# Side-chain swaps in a nanobody against an SMI1/KNR4 family protein

The target is a bacterial SMI1/KNR4 family protein: MEQLLTKTELPEWFSYPRKFLRIVEQNLLNFDPWIILEGERLRDHYTGLKKRYPYRDIVPFARREDNDDIMCWDKNNPHEVIIIHDFASEGYEYVGKFDSFWDWIRAAVEATIEYDE

Starting nanobody, numbered sequentially along the chain: EVQLVESGGGLVQAGGSLRLSCAASGFLFKFFVMGWYRQAPGKQRVVVASINQNDNTYYSNSVKGRFTISRDNAKNTVYLQMNSLKPEDTAVYYCAKLKGFGPPRSTGEVAYWGQGTQVTVSS

Modelled complex:
């Protein structure tokens, strides 16, 4: 099973940003409580989000392990990353965004630092 | 090191106003949910208001319409404008940095607390 979604699995509007691929290549996948999704877990989340929120054009890439917050790329705002609270009732799933993938990385590192205590 | 320093508390008559400030440092302020909590004498600390990184706000029912939370990311500061104050608003007010991104429901969602600032509302 491929680590990430393949070209045939991805929607036509999306390709992985080089900066994300670099993080994955460096094996920087665990920012406890955040984790970058891979393999079967990634596909389960992608399938689940399409089922629960079919009117959203999103691709998940990370989740929090201590709640149901999922980081996603968004077709409508391609330079941002958005936070979806998975399993929320339709219309209540959007909880926020970061202006870039790097902004989320910065926040994820801050969260990991807090867990060092 | 995370620091949250509240200011602007004091003594005010019922019906009056106060503006609390919380200067934040030691973390990337603009990426986190900030909140105000309060603790009245002999009571548990409870949420008053929160504001997320996209300026979406939450207010407890007891303060809706009277209090306004805001943030200034350039100054790393969160504010609480308190209008139409009542004696039951008397409490120590605490600035908080939250762990998650949803509206807070309890103190368990707080990563760091400030030292608090006293607000006393006389009748």
């Amino acid at each position: 099973m491929e680590q990430l979604l393949t070209k045939t699995e991805l929607p036509e509007w999306f390709s992985y940003p080089r900066k994300f691929l670099r993080i994955v290549e460096q094996n920087l996948l665990n920012f406890d409580p955040w984790i970058i999704l891979e393999g079967e877990r990634l596909r389960d989340h992608y399938t689940g989000l399409k089922k629960r929120y079919p009117y959203r054009d999103i691709v998940p890439f990370a989740r929090r392990e201590d709640n149901d917050d999922i980081m996603c790329w968004d077709k409508n705002n391609p330079h941002e990353v958005i936070i979806i609270h998975d399993f929320a009732s339709e219309g209540y799933e959007y909880v926020g965004k970061f202006d870039s993938f790097w902004d989320w990385i910065r926040a994820a590192v801050e969260a990991t630092i807090e867990y060092d205590e | 090191e995370v620091q949250l320093v509240e200011s602007g508390g004091g003594l005010v008559q019922a019906g009056g106003s106060l503006r609390l400030s919380c200067a934040a440092s030691g973390f990337l302020f603009k990426f986190f949910v900030m909140g105000w909590y309060r603790q009245a004498p002999g009571k548990q600390r409870v949420v008053v208001a929160s504001i997320n990184q996209n300026d979406n706000t939450y207010y407890s029912n007891s303060v809706k319409g009277r209090f306004t939370i805001s943030r200034d990311n350039a100054k790393n500061t969160v504010y609480l404008q308190m209008n139409s104050l009542k004696p039951e608003d008397t409490a120590v007010y605490y600035c908080a940095k939250l762990k998650g991104f949803g509206p807070p429901r309890s103190t368990g969602e707080v990563a760091y607390w400030g030292q608090g600032t006293q607000v006393t509302v006389s009748s």

All structures and effects on binding are computed predictions rather than measurements.

## 1. F32W/K99R

F32W/K99R in the binder strengthens predicted binding to the target. In CDR1, F32 rests against the target's helical residues A107 and E110. Tryptophan keeps these contacts, reaches target A111 and hydrogen-bonds to E110, which also gains a backbone hydrogen bond from binder L28. In CDR3, R99 retains the lysine's backbone hydrogen bond to target R64. The new contacts point to the larger ring, although the swaps are not tested separately. Both enter the parent sequence, the best design so far.

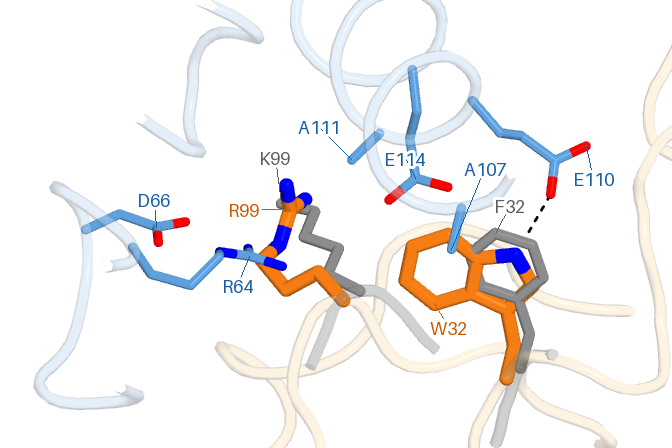
F32W/K99R near target R64, A107, E110 and A111, with old side chains in gray, new ones in orange and target residues in blue. Dashes in these pictures mark polar contacts in a single prediction; only those that persist from model to model count as bonds in the text.

## 2. G26D/Y112D

If G26D/Y112D is applied, binding is expected to fall sharply. Binder G26 has no stable contact with the target, whereas Y112 in CDR3 lies against target E114. The variant cannot be placed reliably. Repulsion between aspartate and that glutamate is plausible, but losing a flexible glycine may also matter. The parent sequence stands.

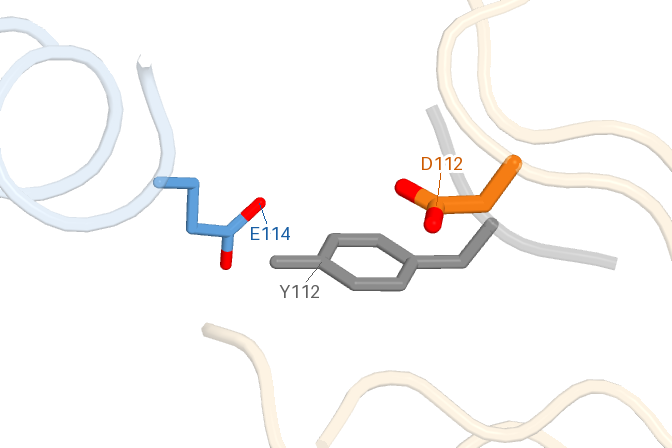
The Y112D swap beside target E114.

## 3. F101D

With F101D, the binder's modelled hold on the target is far looser. F101 in CDR3 sits against I83 and F98, hydrophobic residues in the target's strands, and no convincing complex emerges with aspartate there. A short, charged side chain probably covers this surface poorly and is costly to strip of water. The swap is dropped.

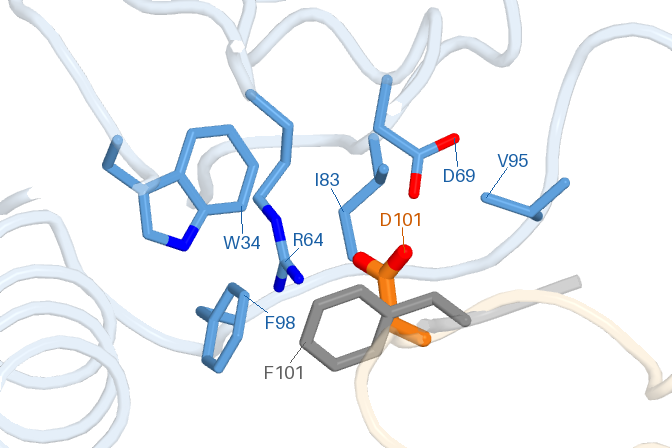
F101D, laid onto the pose of the parent sequence, among target W34, R64, D69, I83, V95 and F98.

## 4. G26S/F31V

The computed effect of G26S/F31V is strongly unfavorable for binding. In the parent sequence, F31 in CDR1 spans target F98 in a strand and the helical D103, R106 and A107, while binder G26 has no lasting partner. The variant's position on the target is uncertain. Valine may be too short to replace the ring, though G26S could share the blame. Neither swap is kept.

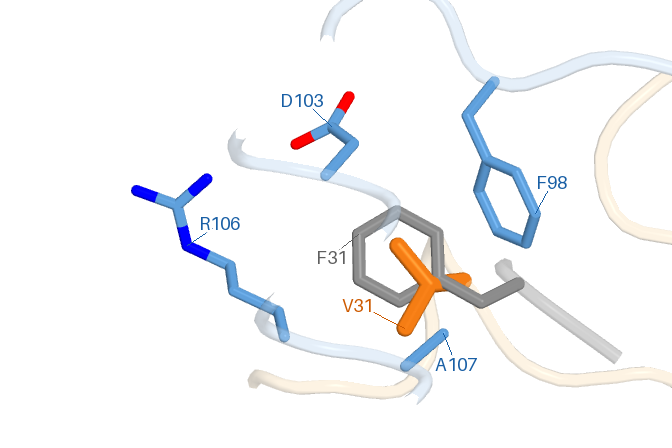
The F31V swap with target F98, D103, R106 and A107.

## 5. W32I

W32I greatly weakens predicted binding. The tryptophan covers target A107, E110 and A111 and hydrogen-bonds to E110, whereas isoleucine yields no dependable binding geometry. A compact, branched side chain presumably cannot match the indole's broad face, and it lacks a hydrogen-bond donor. W32 stays.

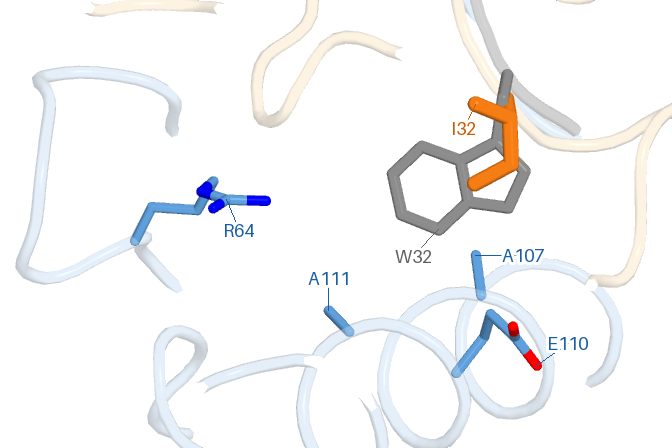
W32I alongside target R64, A107, E110 and A111.

## 6. Q53S

If Q53S is introduced, predicted binding goes down. Q53 in CDR2 hydrogen-bonds to the backbone of target K97, which the shorter serine only grazes. Binder Y112 gains a hydrogen bond to target E117, but this apparently does not offset the lost reach. The parent sequence is unchanged.

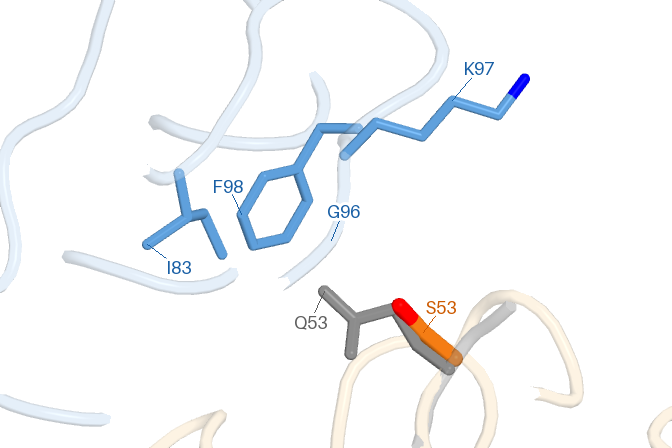
Q53S near target I83, G96, K97 and F98.

## 7. F101M

F101M gives a looser modelled hold on the target. Methionine still meets target I83 and F98, but binder W32 loses its contact with target A107. The penalty is milder than with aspartate, suggesting that hydrophobicity meets part of this site's needs and a rigid, flat ring fits better. F101 is retained.

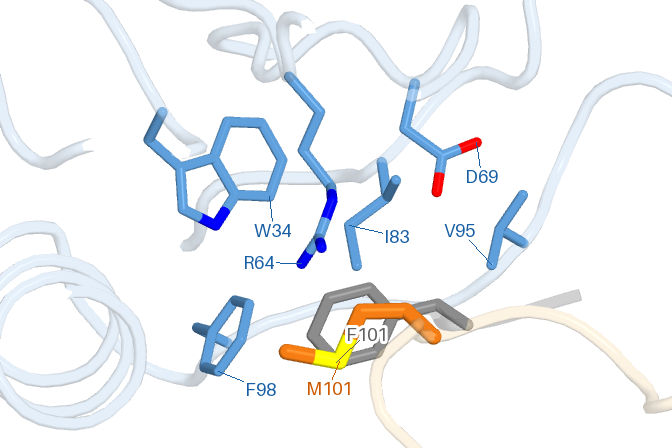
F101M among target W34, R64, D69, I83, V95 and F98.

## 8. N56F/A111H

For N56F/A111H, the predicted effect on binding is highly unfavorable. Both binder residues are peripheral in the parent sequence: N56 in CDR2 brushes target Y94, and A111 in CDR3 brushes target E114. The variant has no well-defined placement. Either bulky replacement might crowd the interface, but their effects cannot be separated, and both are discarded.

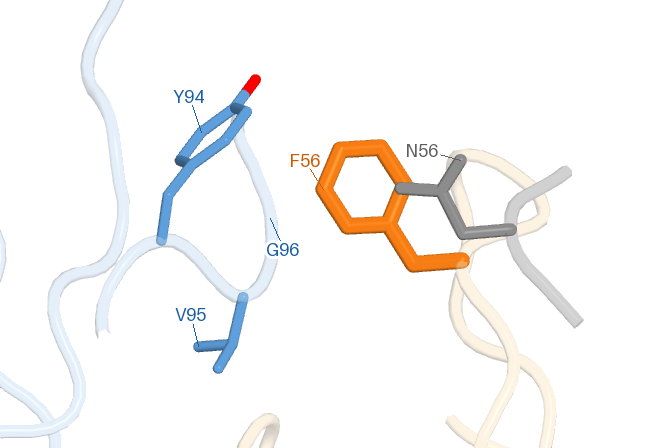
The N56F swap beside target Y94, V95 and G96.

## 9. R99N/Y112F

R99N/Y112F weakens computed binding. Asparagine preserves the backbone hydrogen bond to target R64, and phenylalanine still lies against target E114, so the contacts do not explain the decline. Losing the arginine's charge or the tyrosine's hydroxyl near acidic target residues could contribute. The parent sequence keeps R99 and Y112.

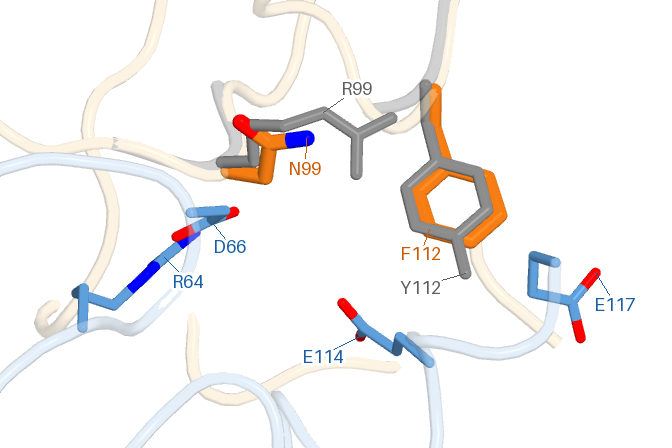
R99N/Y112F with target R64, D66, E114 and E117.

## 10. F27L/L28N

If the binder carries F27L/L28N, binding is expected to drop steeply. In CDR1, F27 only skims target E110, while L28 leans on target R106 and E110 and makes a backbone hydrogen bond to the latter. No trustworthy arrangement is found for the variant. Asparagine may suit the aliphatic stems of these charged residues less well than leucine, or F27 may support the loop. Neither swap goes forward.

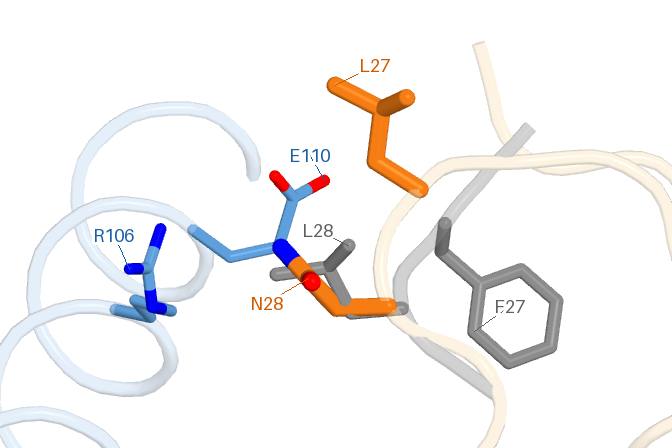
F27L/L28N next to target R106 and E110.

## 11. N56I

With N56I, the modelled hold on the target is tighter. Asparagine makes glancing contact with target Y94, and isoleucine lightly touches both Y94 and V95. Such slight contacts explain little, although a moderately sized hydrophobic side chain may suit these neighbors. Phenylalanine may be too large, but its variant also carries A111H. N56I joins the parent sequence.

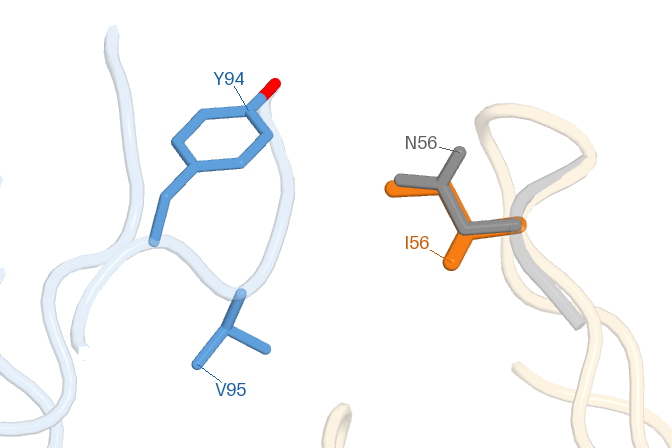
N56I beside target Y94 and V95.

## 12. F31Y

The computed effect of F31Y is unfavorable for binding. Tyrosine keeps the contacts with target F98, D103, R106 and A107 and adds a hydrogen bond to D103, so contacts alone do not account for the loss. Accommodating and desolvating the hydroxyl may cost more than the bond returns. F31 remains.

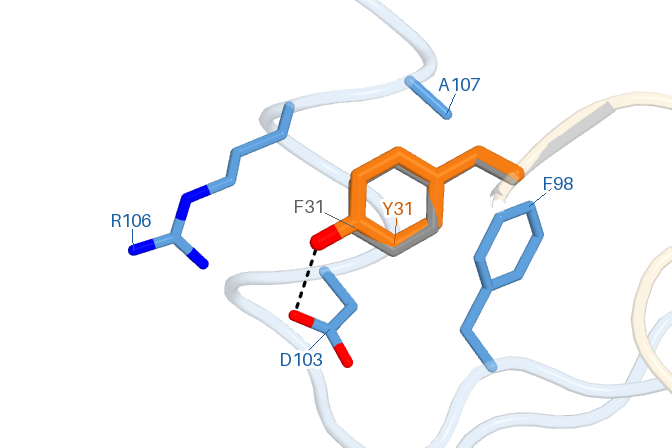
F31Y among target F98, D103, R106 and A107.

## 13. N52F

N52F severely weakens predicted binding. N52 in CDR2 hydrogen-bonds to the backbone of target V95, and with phenylalanine the docking becomes unreliable. The ring cannot make that bond and is probably too bulky so close to the strand. The swap is rejected.

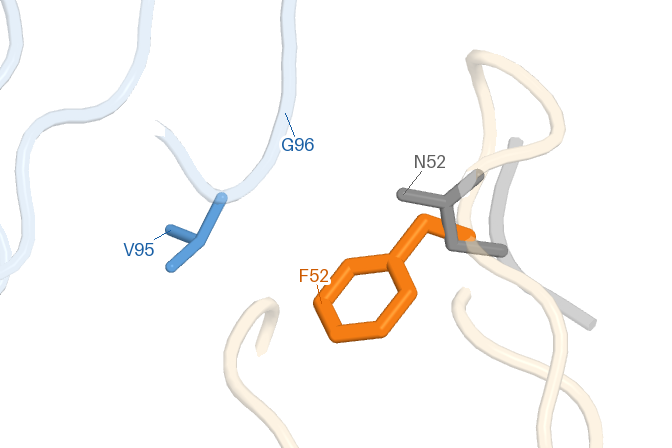
N52F next to target V95 and G96.

## 14. W32M

If W32M is applied, binding is expected to decrease. Methionine maintains contact with target A107 and E110 but gives up target A111 and the hydrogen bond to E110. Binder F31 also loses contact with target A107. A flexible chain seems to follow the helix better than isoleucine does, yet falls short of tryptophan, which is kept.

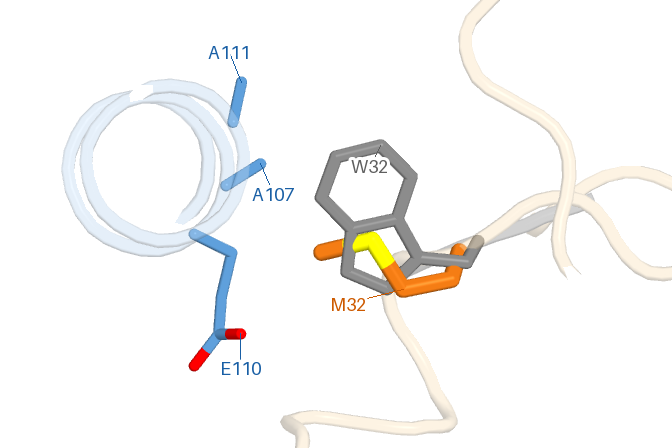
W32M against target A107, E110 and A111.

## 15. Q53L

Q53L tightens the binder's modelled hold. The glutamine's hydrogen bond to the backbone of target K97 gives way to leucine resting on target F98, which binder F31 and F101 also contact. Serine loses the same bond without gaining this packing, so the benefit likely comes from fuller coverage of the hydrophobic patch. Q53L enters the parent sequence.

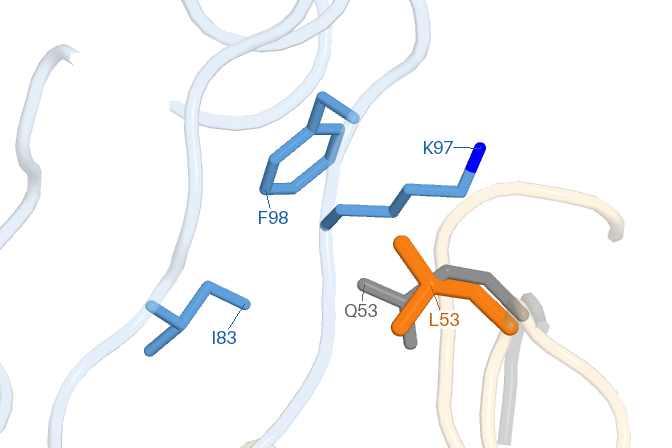
Q53L near target I83, K97 and F98.

## 16. L28I

The predicted effect of L28I is roughly neutral for binding. Isoleucine keeps the packing and backbone hydrogen bond with target E110 but no longer rests on target R106, suggesting that this contact contributes little. The parent sequence retains L28.

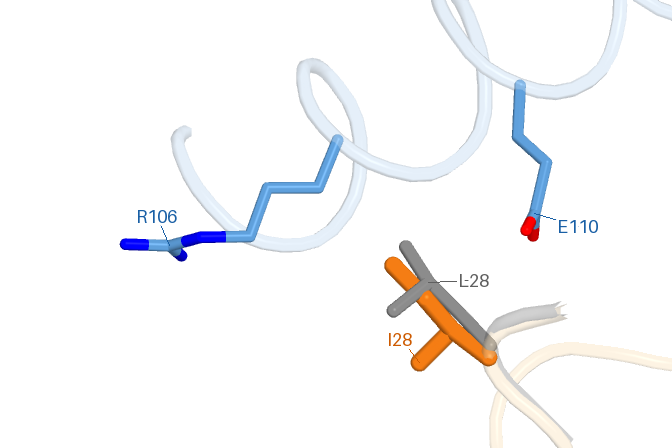
L28I beside target R106 and E110.

## The resulting design and the target's preferences

The best design carries F32W/Q53L/N56I/K99R: EVQLVESGGGLVQAGGSLRLSCAASGFLFKFWVMGWYRQAPGKQRVVVASINLNDITYYSNSVKGRFTISRDNAKNTVYLQMNSLKPEDTAVYYCAKLRGFGPPRSTGEVAYWGQGTQVTVSS

It is predicted to bind far better than the starting nanobody, with moderate confidence in the modelled interface.

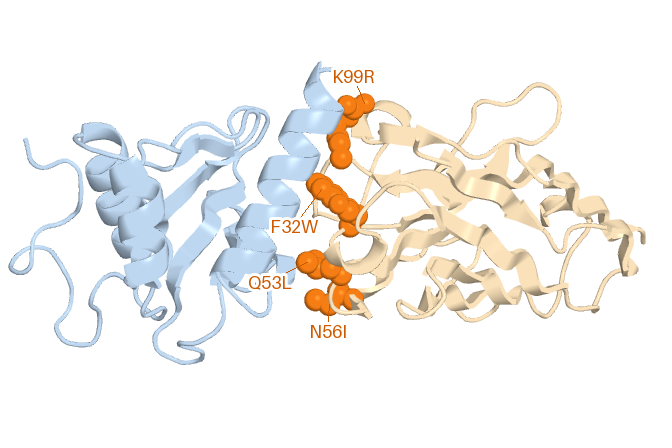
The final complex, with the target in pale blue, the binder in pale orange and side chains that differ from the start as orange spheres.

The predictions favor hydrophobic coverage of the target's strands. Binder F101 meets target W34, I83 and F98, binder L53 adds to the contact with F98, and binder F31 bridges from there to the helix. Along that helix, tryptophan is the preferred side chain at binder position 32, and either leucine or isoleucine serves at 28. At the edge of the interface, isoleucine is favored at binder position 56.

Polar contacts surround this core. Binder N52 and N54 hydrogen-bond to the backbone of target V95 and K97, respectively, and binder R99 makes a backbone hydrogen bond to target R64. Target E114 forms a salt bridge with binder K97 and contacts binder A111 and Y112. Binder N54 and K97 are never varied, so their importance is inferred from structure alone.

On the binder, the predictions argue against aspartate or methionine at 101, isoleucine or methionine at 32, a bulky ring at 52, a short polar residue at 53 and an added hydroxyl at 31. Valine at 31, asparagine at 28 and aspartate at 112 are also suspect, though each appears only in a paired swap. Around target F98, well-fitted nonpolar contact is favored over an extra hydrogen bond.